Target, ribosomal RNA-processing protein 42 from Ordospora (possibly one domain of it): MIVKKLAIDGERLDYRRIDEQRPIEIEKYANSLFLSMGNTRVQVVFQSDVTRPYVDKPREGVIGFFASMAGRRHEKLLWFLNMVYVKQKCVDLESMCIKAGKEVMLVHIDFRFLSIDGNVYSIAVAGVNAALSAIGVSMNFLPKCFLYCSVERCILSDPTDDELDACDWHCIVVMKSRKEVVFFEKSGDGCGMLAIDEIINRSGINV
Starting binder, a 76-residue minibinder: RRLADFLDELIREAAASGSGSSWRIGAEPVTVEDLRLIAQFLREKGIDDLSSDDFDDEEDLQEFLRELEEFARRRR

Predicted complex (target, then binder):
Amino acid sequence: MIVKKLAIDGERLDYRRIDEQRPIEIEKYANSLFLSMGNTRVQVVFQSDVTRPYVDKPREGVIGFFASMAGRRHEKLLWFLNMVYVKQKCVDLESMCIKAGKEVMLVHIDFRFLSIDGNVYSIAVAGVNAALSAIGVSMNFLPKCFLYCSVERCILSDPTDDELDACDWHCIVVMKSRKEVVFFEKSGDGCGMLAIDEIINRSGINV
Amino acid sequence: RRLADFLDELIREAAASGSGSSWRIGAEPVTVEDLRLIAQFLREKGIDDLSSDDFDDEEDLQEFLRELEEFARRRR
Repeated sequence: MIVKKLAIDGERLDYRRIDEQRPIEIEKYANSLFLSMGNTRVQVVFQSDVTRPYVDKPREGVIGFFASMAGRRHEKLLWFLNMVYVKQKCVDLESMCIKAGKEVMLVHIDFRFLSIDGNVYSIAVAGVNAALSAIGVSMNFLPKCFLYCSVERCILSDPTDDELDACDWHCIVVMKSRKEVVFFEKSGDGCGMLAIDEIINRSGINV
Repeated sequence: RRLADFLDELIREAAASGSGSSWRIGAEPVTVEDLRLIAQFLREKGIDDLSSDDFDDEEDLQEFLRELEEFARRRR
């Protein structure tokens, strides 16, 4: 496989350095965003409304995520976004309370991928951050998401789909700050844990 | 939260994932320093990847975790 042959020499098909992230371009519209990161392209449609809070959480707002890719619902991406923004308390849900027990803000964020060439996680985090900022939702921290993979023992930042297909393992990292990690998931075989120093160094530089 | 408790959670998550070598941070954030300590500890032990198969019983796991706590205490 050509990706594997190039990785042996620390090279990539798109001529990026092994530690290079693709830039994320954002076009803003009234209730939507268009984001592109190389050939990974997504439309983010967002809206806010008023709703009744959950009975067990009378002072908290509600955030709903929806994501589709090639006509299929992306369940792992939705779960990931809920973990980062809700479970790790990135969004200040209490600041979304209008009247306790009666009225809270409801935010919907819908990702409609137009094309995918790897790293849906980094572009999705960029999209949520921009959408929440546009709505005016208070955030306790601004998460930064990084994806890594290992091909022939070479750790590649922001892998393409071809690089992900060739990798032994991949790793999603979400930084709360230069000193704190709020999400870390390693998948696949090999020494993902032994690569932590390199992953931490690259992620810390880009926070 | 103790560093051993965090690594214990990671090892148990890897076992629950069914892949044996996949793992994920739990409900609490972790510091960069703590992740580096774990990486250094694993490197000194010659462990390339964490797996539930690395520990035959609970006693082996608890001894490993005690060694991690000692390792971390010396370096903090």

The target belongs to a family best known from the RNA exosome. Everything here about structure, contacts or ranking is inferred from computed models; nothing was measured in a laboratory.

The site on the target combines a strand (V181 to S187), a loop (G188 to C191) and a helix (M193 to N201), with W79, M83 and Q88 alongside. It is greasy in places and charged in others. In the starting model, the binder lays its own strand, W23 to I25, against the target's: W23 packs on F184, K186, M193 and I196, while R24 forms a salt bridge with E185. Binder helix 2 covers the rest, with L35 on V181 and I200, and L42 on M193.

Each candidate below carries swaps made on the best design so far, and they are kept only if it ranks higher.

Problem: S22 sits in the loop before the binder's strand, lightly touching the target's K186, S187 and G188. V30, in the loop after it, pairs backbone to backbone with V181. What does S22Q/V30Y do?

Solution: The candidate ranks lower, and neither swap is kept. The model no longer places the binder confidently, so there are no new contacts to read. Perhaps the larger side chains fit poorly, but the pair can't be separated.

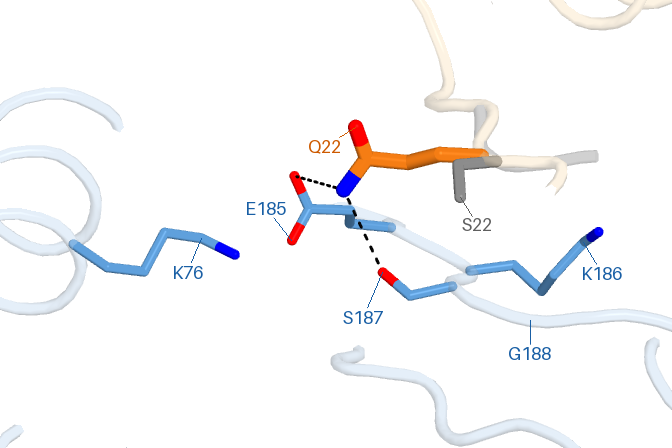
Close-up of S22Q near the target's K186, S187 and G188, with the old side chain gray, the new one orange and the target's residues blue. Throughout, dashed lines are the polar contacts of just the one model drawn; the discussion ignores those that don't recur across predictions.

Problem: L10, on binder helix 1, only grazes the target's M193, and S22 still has its light touch. What follows from L10I/S22D?

Solution: A large predicted gain, so both swaps carry forward. I10 now packs on M193, while D22 packs on S187 and hydrogen-bonds to the backbone of G188. A charged, polar side chain plausibly suits this polar loop better than serine's small one, though the swaps share the credit.

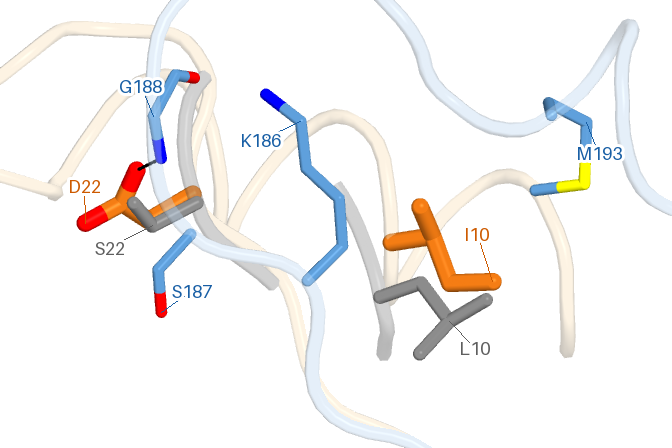
Close-up of S22D and L10I with the target's K186, S187, G188 and M193.

Problem: L35, on helix 2, packs on V181 and I200, and D49, in a later loop, rests on G190. Can L35I/D49R hold that region?

Solution: The modelled interface deteriorates badly, and the best design so far stays. No confident placement survives to show the new contacts. D49R reverses a charge close to the target's K186, a plausible source of repulsion, but L35I may matter as well.

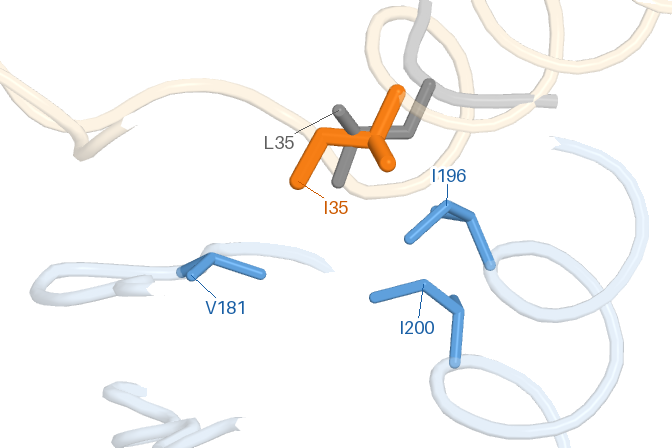
Close-up of L35I beside the target's V181, I196 and I200.

Problem: V30 both pairs with V181 and packs on it, while I38, on helix 2, packs on M193. How does V30F/I38V fare?

Solution: It is expected to reduce affinity, and it is set aside. Both new residues keep their old contacts, so the cost shows up elsewhere: S21 loses a side-chain bond to K186, and I25 no longer packs on F184. Phenylalanine's extra bulk may disturb its neighbours, but the contacts don't settle it.

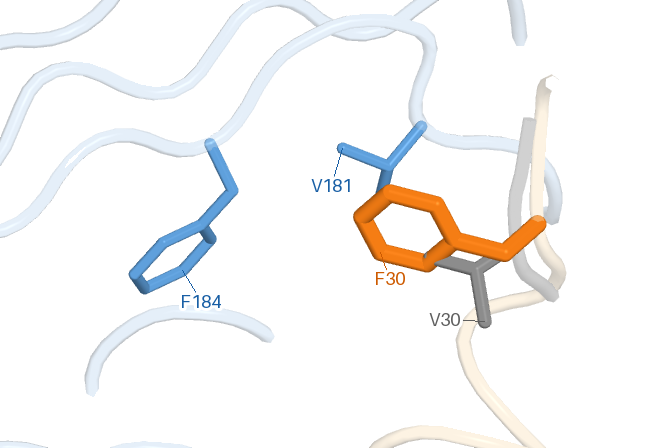
Close-up of V30F with the target's V181 and F184.

Problem: L42, on helix 2, packs on M193, and D48, in the loop beyond, packs on L194. What happens with L42P/D48Q?

Solution: A predicted loss, so both residues revert. P42 still touches M193 and Q48 gains a backbone pairing with M193, but W23 gives up its packing on M193 for I196, and S21 trades its bonds to K186 and the G188 backbone for one to D189. Proline is generally a poor fit within a helix, which may contribute.

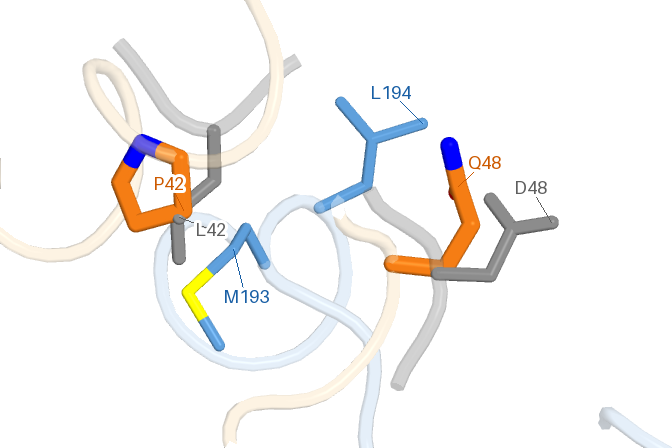
Close-up of D48Q and L42P with the target's M193 and L194.

Problem: I10 now packs on M193, and D49 on G190. Is there room for I10Y/D49E?

Solution: Apparently not: the candidate ranks far lower and is dropped. Y10 stays on M193, and E49 shifts from G190 to C191. I25 and L35 even gain contacts, with V181 and I196, while R24 loses F183. Tyrosine's size may be awkward here, but the contacts don't explain so large a drop.

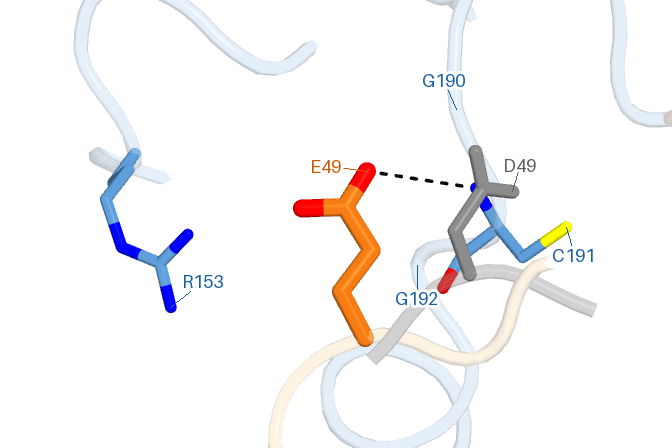
Close-up of D49E with the target's R153, G190, C191 and G192.

Problem: D22 packs on S187 and bonds to the G188 backbone, while P29, in the loop after the strand, packs on E180 and V182. What does D22S/P29K, which restores the original serine, change?

Solution: The predicted loss is large, and D22 and P29 both stay. Confident placement disappears again. Giving up the aspartate's charge and its bond to G188 may be part of the reason, though P29K could equally be to blame.

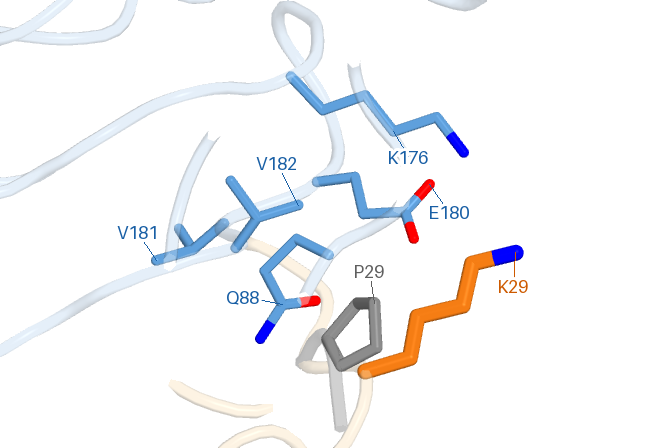
Close-up of P29K with the target's Q88, K176, E180, V181 and V182.

Problem: V32 opens helix 2, pairing with K179 through its backbone and packing on K179 and I200. L42 packs on M193. What does V32T/L42F offer?

Solution: The modelled interface improves, and both swaps are kept. T32 repeats every contact of V32. F42 reaches C191 as well as M193, as its larger aromatic side chain might allow. Elsewhere L35 gains I196, R36 gains a salt bridge with D197, and D48 pairs with the C191 backbone. The gain still belongs to the pair.

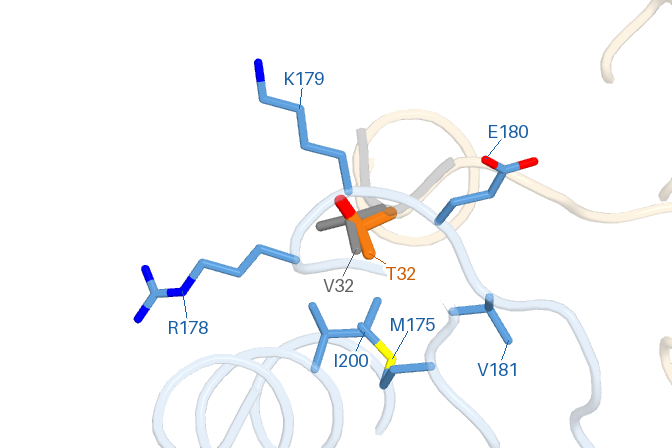
Close-up of V32T with the target's M175, R178, K179, E180, V181 and I200.

Problem: G26, at the end of the strand, hydrogen-bonds to Q88 through its backbone, and D48 pairs with C191 and packs on L194. How does G26T/D48P compare?

Solution: It ranks lower, so glycine and aspartate return. T26 keeps the Q88 bond and adds packing on M83 and F183, but P48 merely grazes C191 and L194. R36 loses its salt bridge with D197, and R24 ends up near the target's K76, where like charges would be expected to repel.

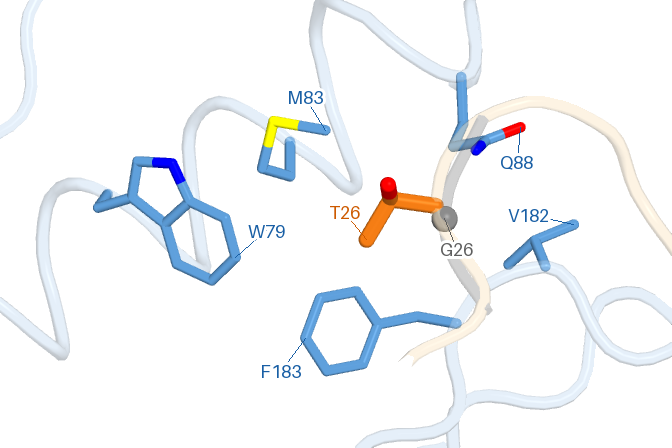
Close-up of G26T with the target's W79, M83, Q88, V182 and F183.

Problem: S21, just before the strand, bonds to K186 and to the G188 backbone. R36, on helix 2, bridges D197, bonds to N201 and packs on I200. Can S21N/R36L replace them?

Solution: This candidate is expected to reduce affinity, and it goes no further. N21 keeps its backbone bond to K186, but its side chain now bonds to D189. L36 still packs on D197 and I200, yet an uncharged side chain cannot answer D197's charge, a likely cost. D49 gains a salt bridge with K186, while F42 loses C191.

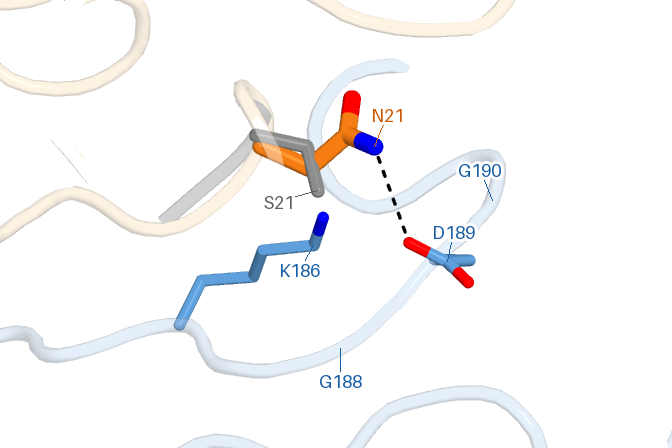
Close-up of S21N with the target's K186, G188, D189 and G190.

Problem: L7, on helix 1, lightly touches M193, and V30 keeps its pairing and packing with V181. What does L7K/V30T do?

Solution: The result is a steep predicted loss, and neither swap survives. K7 has no steady target contact. T30 keeps the backbone pairing but loses the packing, perhaps because threonine is more polar than valine. L35 also loses I196, and D48 its pairing with C191.

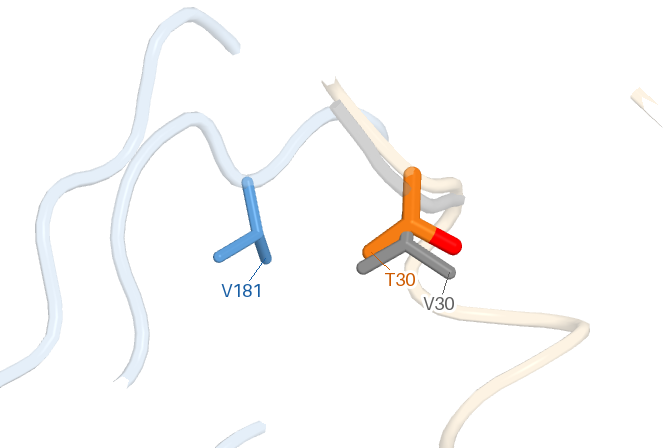
Close-up of V30T beside the target's V181.

Problem: F42 packs on C191 and M193. What if it goes back to leucine while V30 becomes aromatic, as V30F/F42L?

Solution: The candidate ranks far lower, and F42 and V30 remain. F30 matches V30's contacts with V181. L42 keeps M193 but loses C191, as a smaller side chain might. I25 also comes off F184, and L35 off V181. Neither swap can be blamed alone.

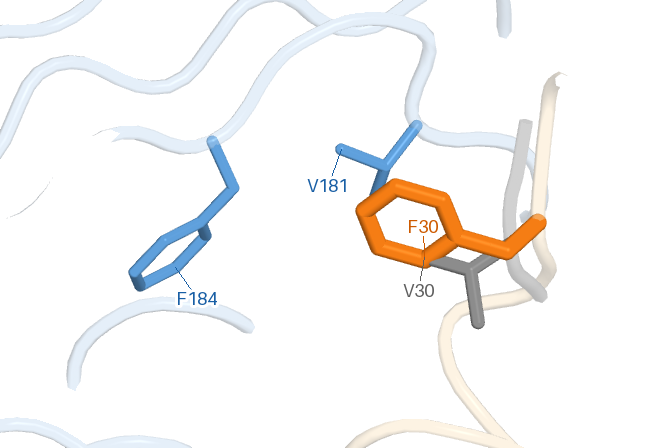
Close-up of V30F with the target's V181 and F184.

Problem: E13, on helix 1, has no steady target contact, and D48 pairs with C191 and packs on L194. Where does E13T/D48P lead?

Solution: To a predicted gain; both swaps join the best design so far. The contacts don't explain it. T13 still touches nothing steadily, P48 only brushes C191, I25 loses F184 and L35 loses I196, against one new contact, R43 on L194. Since D48P ranked lower alongside G26T on the same parent, G26T may have been the costly half there.

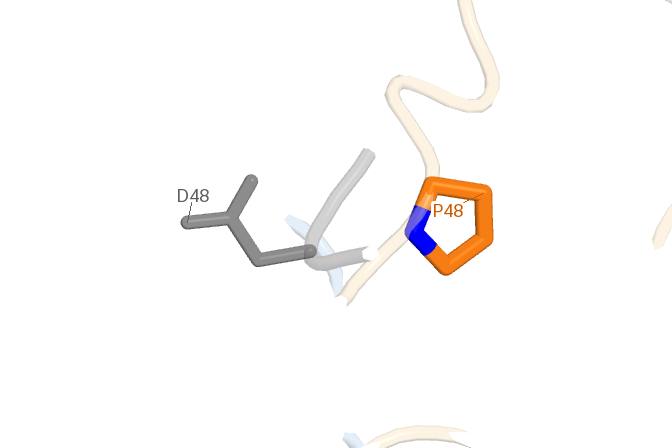
Close-up of D48P, with the old binder laid onto the new pose and no target residue close enough to be drawn.

Problem: R36 bridges D197, and A39, on the same helix, packs on M193 and I196. What is the effect of R36L/A39S?

Solution: There is essentially no change in rank, so the parent is retained. L36 loses the salt bridge, the N201 bond and the I200 packing. S39 bonds to the M193 backbone and keeps I196, and R43 bonds to the L194 backbone. New polar contacts may offset the lost charge pairing.

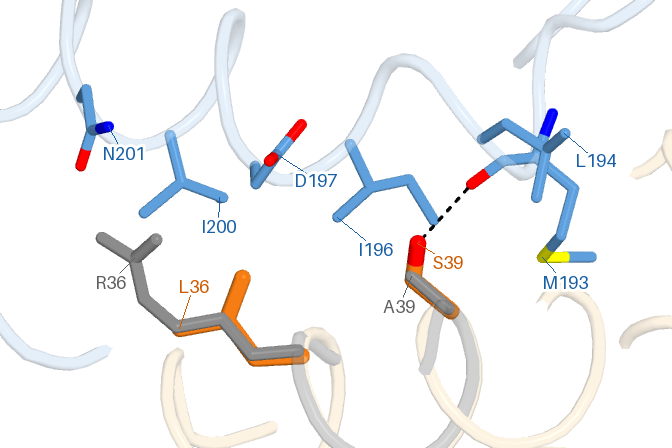
Close-up of R36L and A39S with the target's M193, L194, I196, D197, I200 and N201.

Problem: T31, in the loop before helix 2, grazes K179 and E180. Does T31A/A39S tip the balance?

Solution: No, it comes out level, and the best design so far stands. A31 touches the target as lightly as T31 did. S39 again bonds to the M193 backbone, and R43 to that of L194, but W23 loses its bond to the C191 backbone and I38 its packing on M193. These changes may simply cancel.

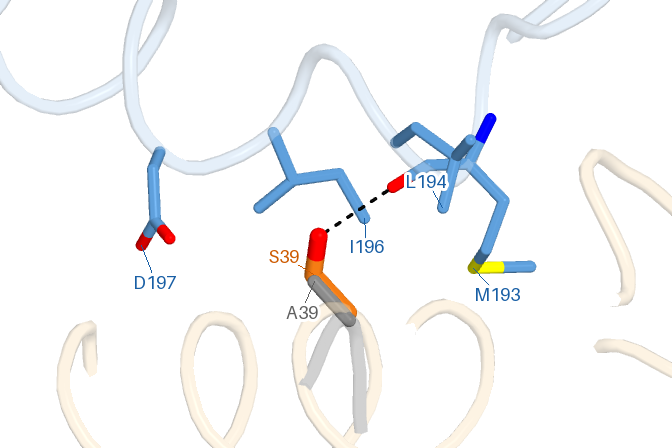
Close-up of A39S with the target's M193, L194, I196 and D197.

Problem: I25, in the binder's strand, pairs with F184 through its backbone. Could I25W/F42L add grip?

Solution: The modelled interface deteriorates sharply, and both residues revert. W25 keeps the pairing and packs on V181 and F184, but L42 has no steady contact where F42 held C191 and M193. W23 also loses M193. Tryptophan's bulk may shift the binder, though the swaps can't be told apart.

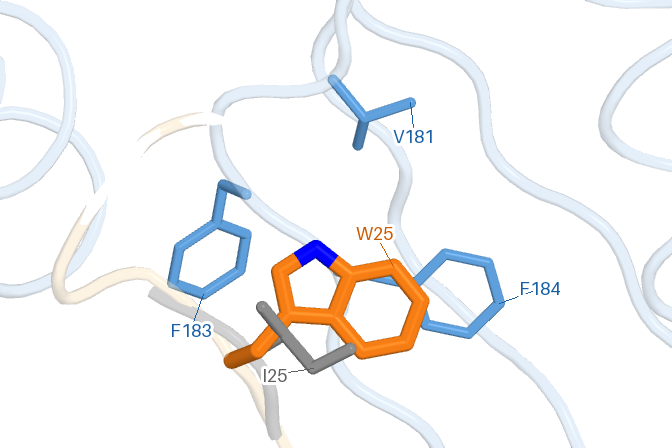
Close-up of I25W with the target's V181, F183 and F184.

Problem: S21 bonds to the G188 backbone, while D49 now has no steady contact. What does S21N/D49E bring?

Solution: It ranks about the same, so S21 and D49 stay. N21 keeps only its backbone bond to K186. E49 packs on G190 and P48 pairs with the C191 backbone, but F42 loses C191. Gains and losses look balanced.

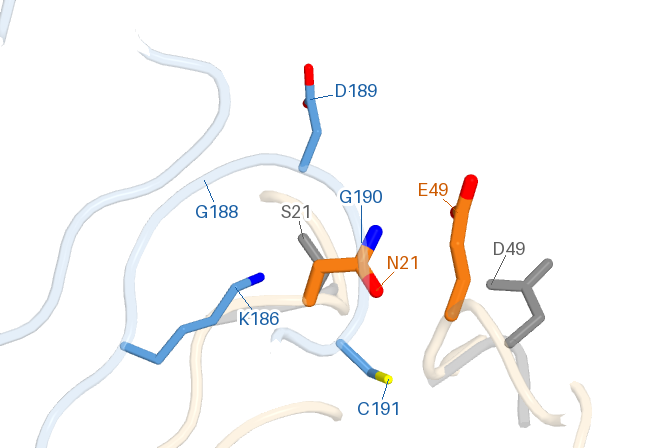
Close-up of S21N and D49E with the target's K186, G188, D189, G190 and C191.

The overall best is therefore the E13T/D48P candidate, which also carries L10I, S22D, V32T and L42F. It ranks far higher than the starting design, and its predicted interface is confident.

Final binder: RRLADFLDEIIRTAAASGSGSDWRIGAEPVTTEDLRLIAQFFREKGIPDLSSDDFDDEEDLQEFLRELEEFARRRR

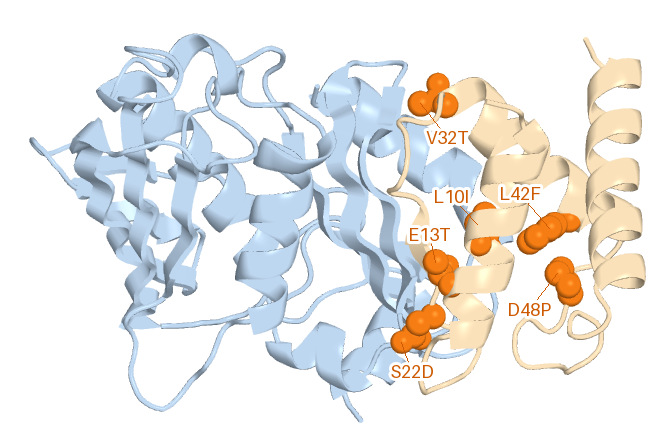
The whole final complex, with the target pale blue, the binder pale orange and the side chains that differ from the start shown as orange spheres.

What does this target want from a binder? The predictions favor a strand laid along F184 to K186, with W23 over F184, K186 and M193, and R24 paired with E185; neither was varied, so their importance is inferred from contacts alone. Just before the strand, a small polar residue at 21 and an acidic one at 22 suit the loop around G188; S21N never helped.

Next to V181, the predictions favor a compact, greasy residue at 30: tyrosine, phenylalanine and threonine all sat in lower-ranked candidates, though always with a second swap. Leucine at 35 also looks worth keeping. On helix 2, phenylalanine at 42 covers C191 and M193, and both candidates that returned it to leucine fell far. Arginine at 36 answers D197, but its loss was costly in one pairing and neutral in another. Position 39 accepts alanine or serine.

The cautions are bulk at positions 10 and 25, reversed charge at 49, and threonine at G26, each seen only in combination. Proline at 48 belongs to the best design, for reasons its contacts don't reveal.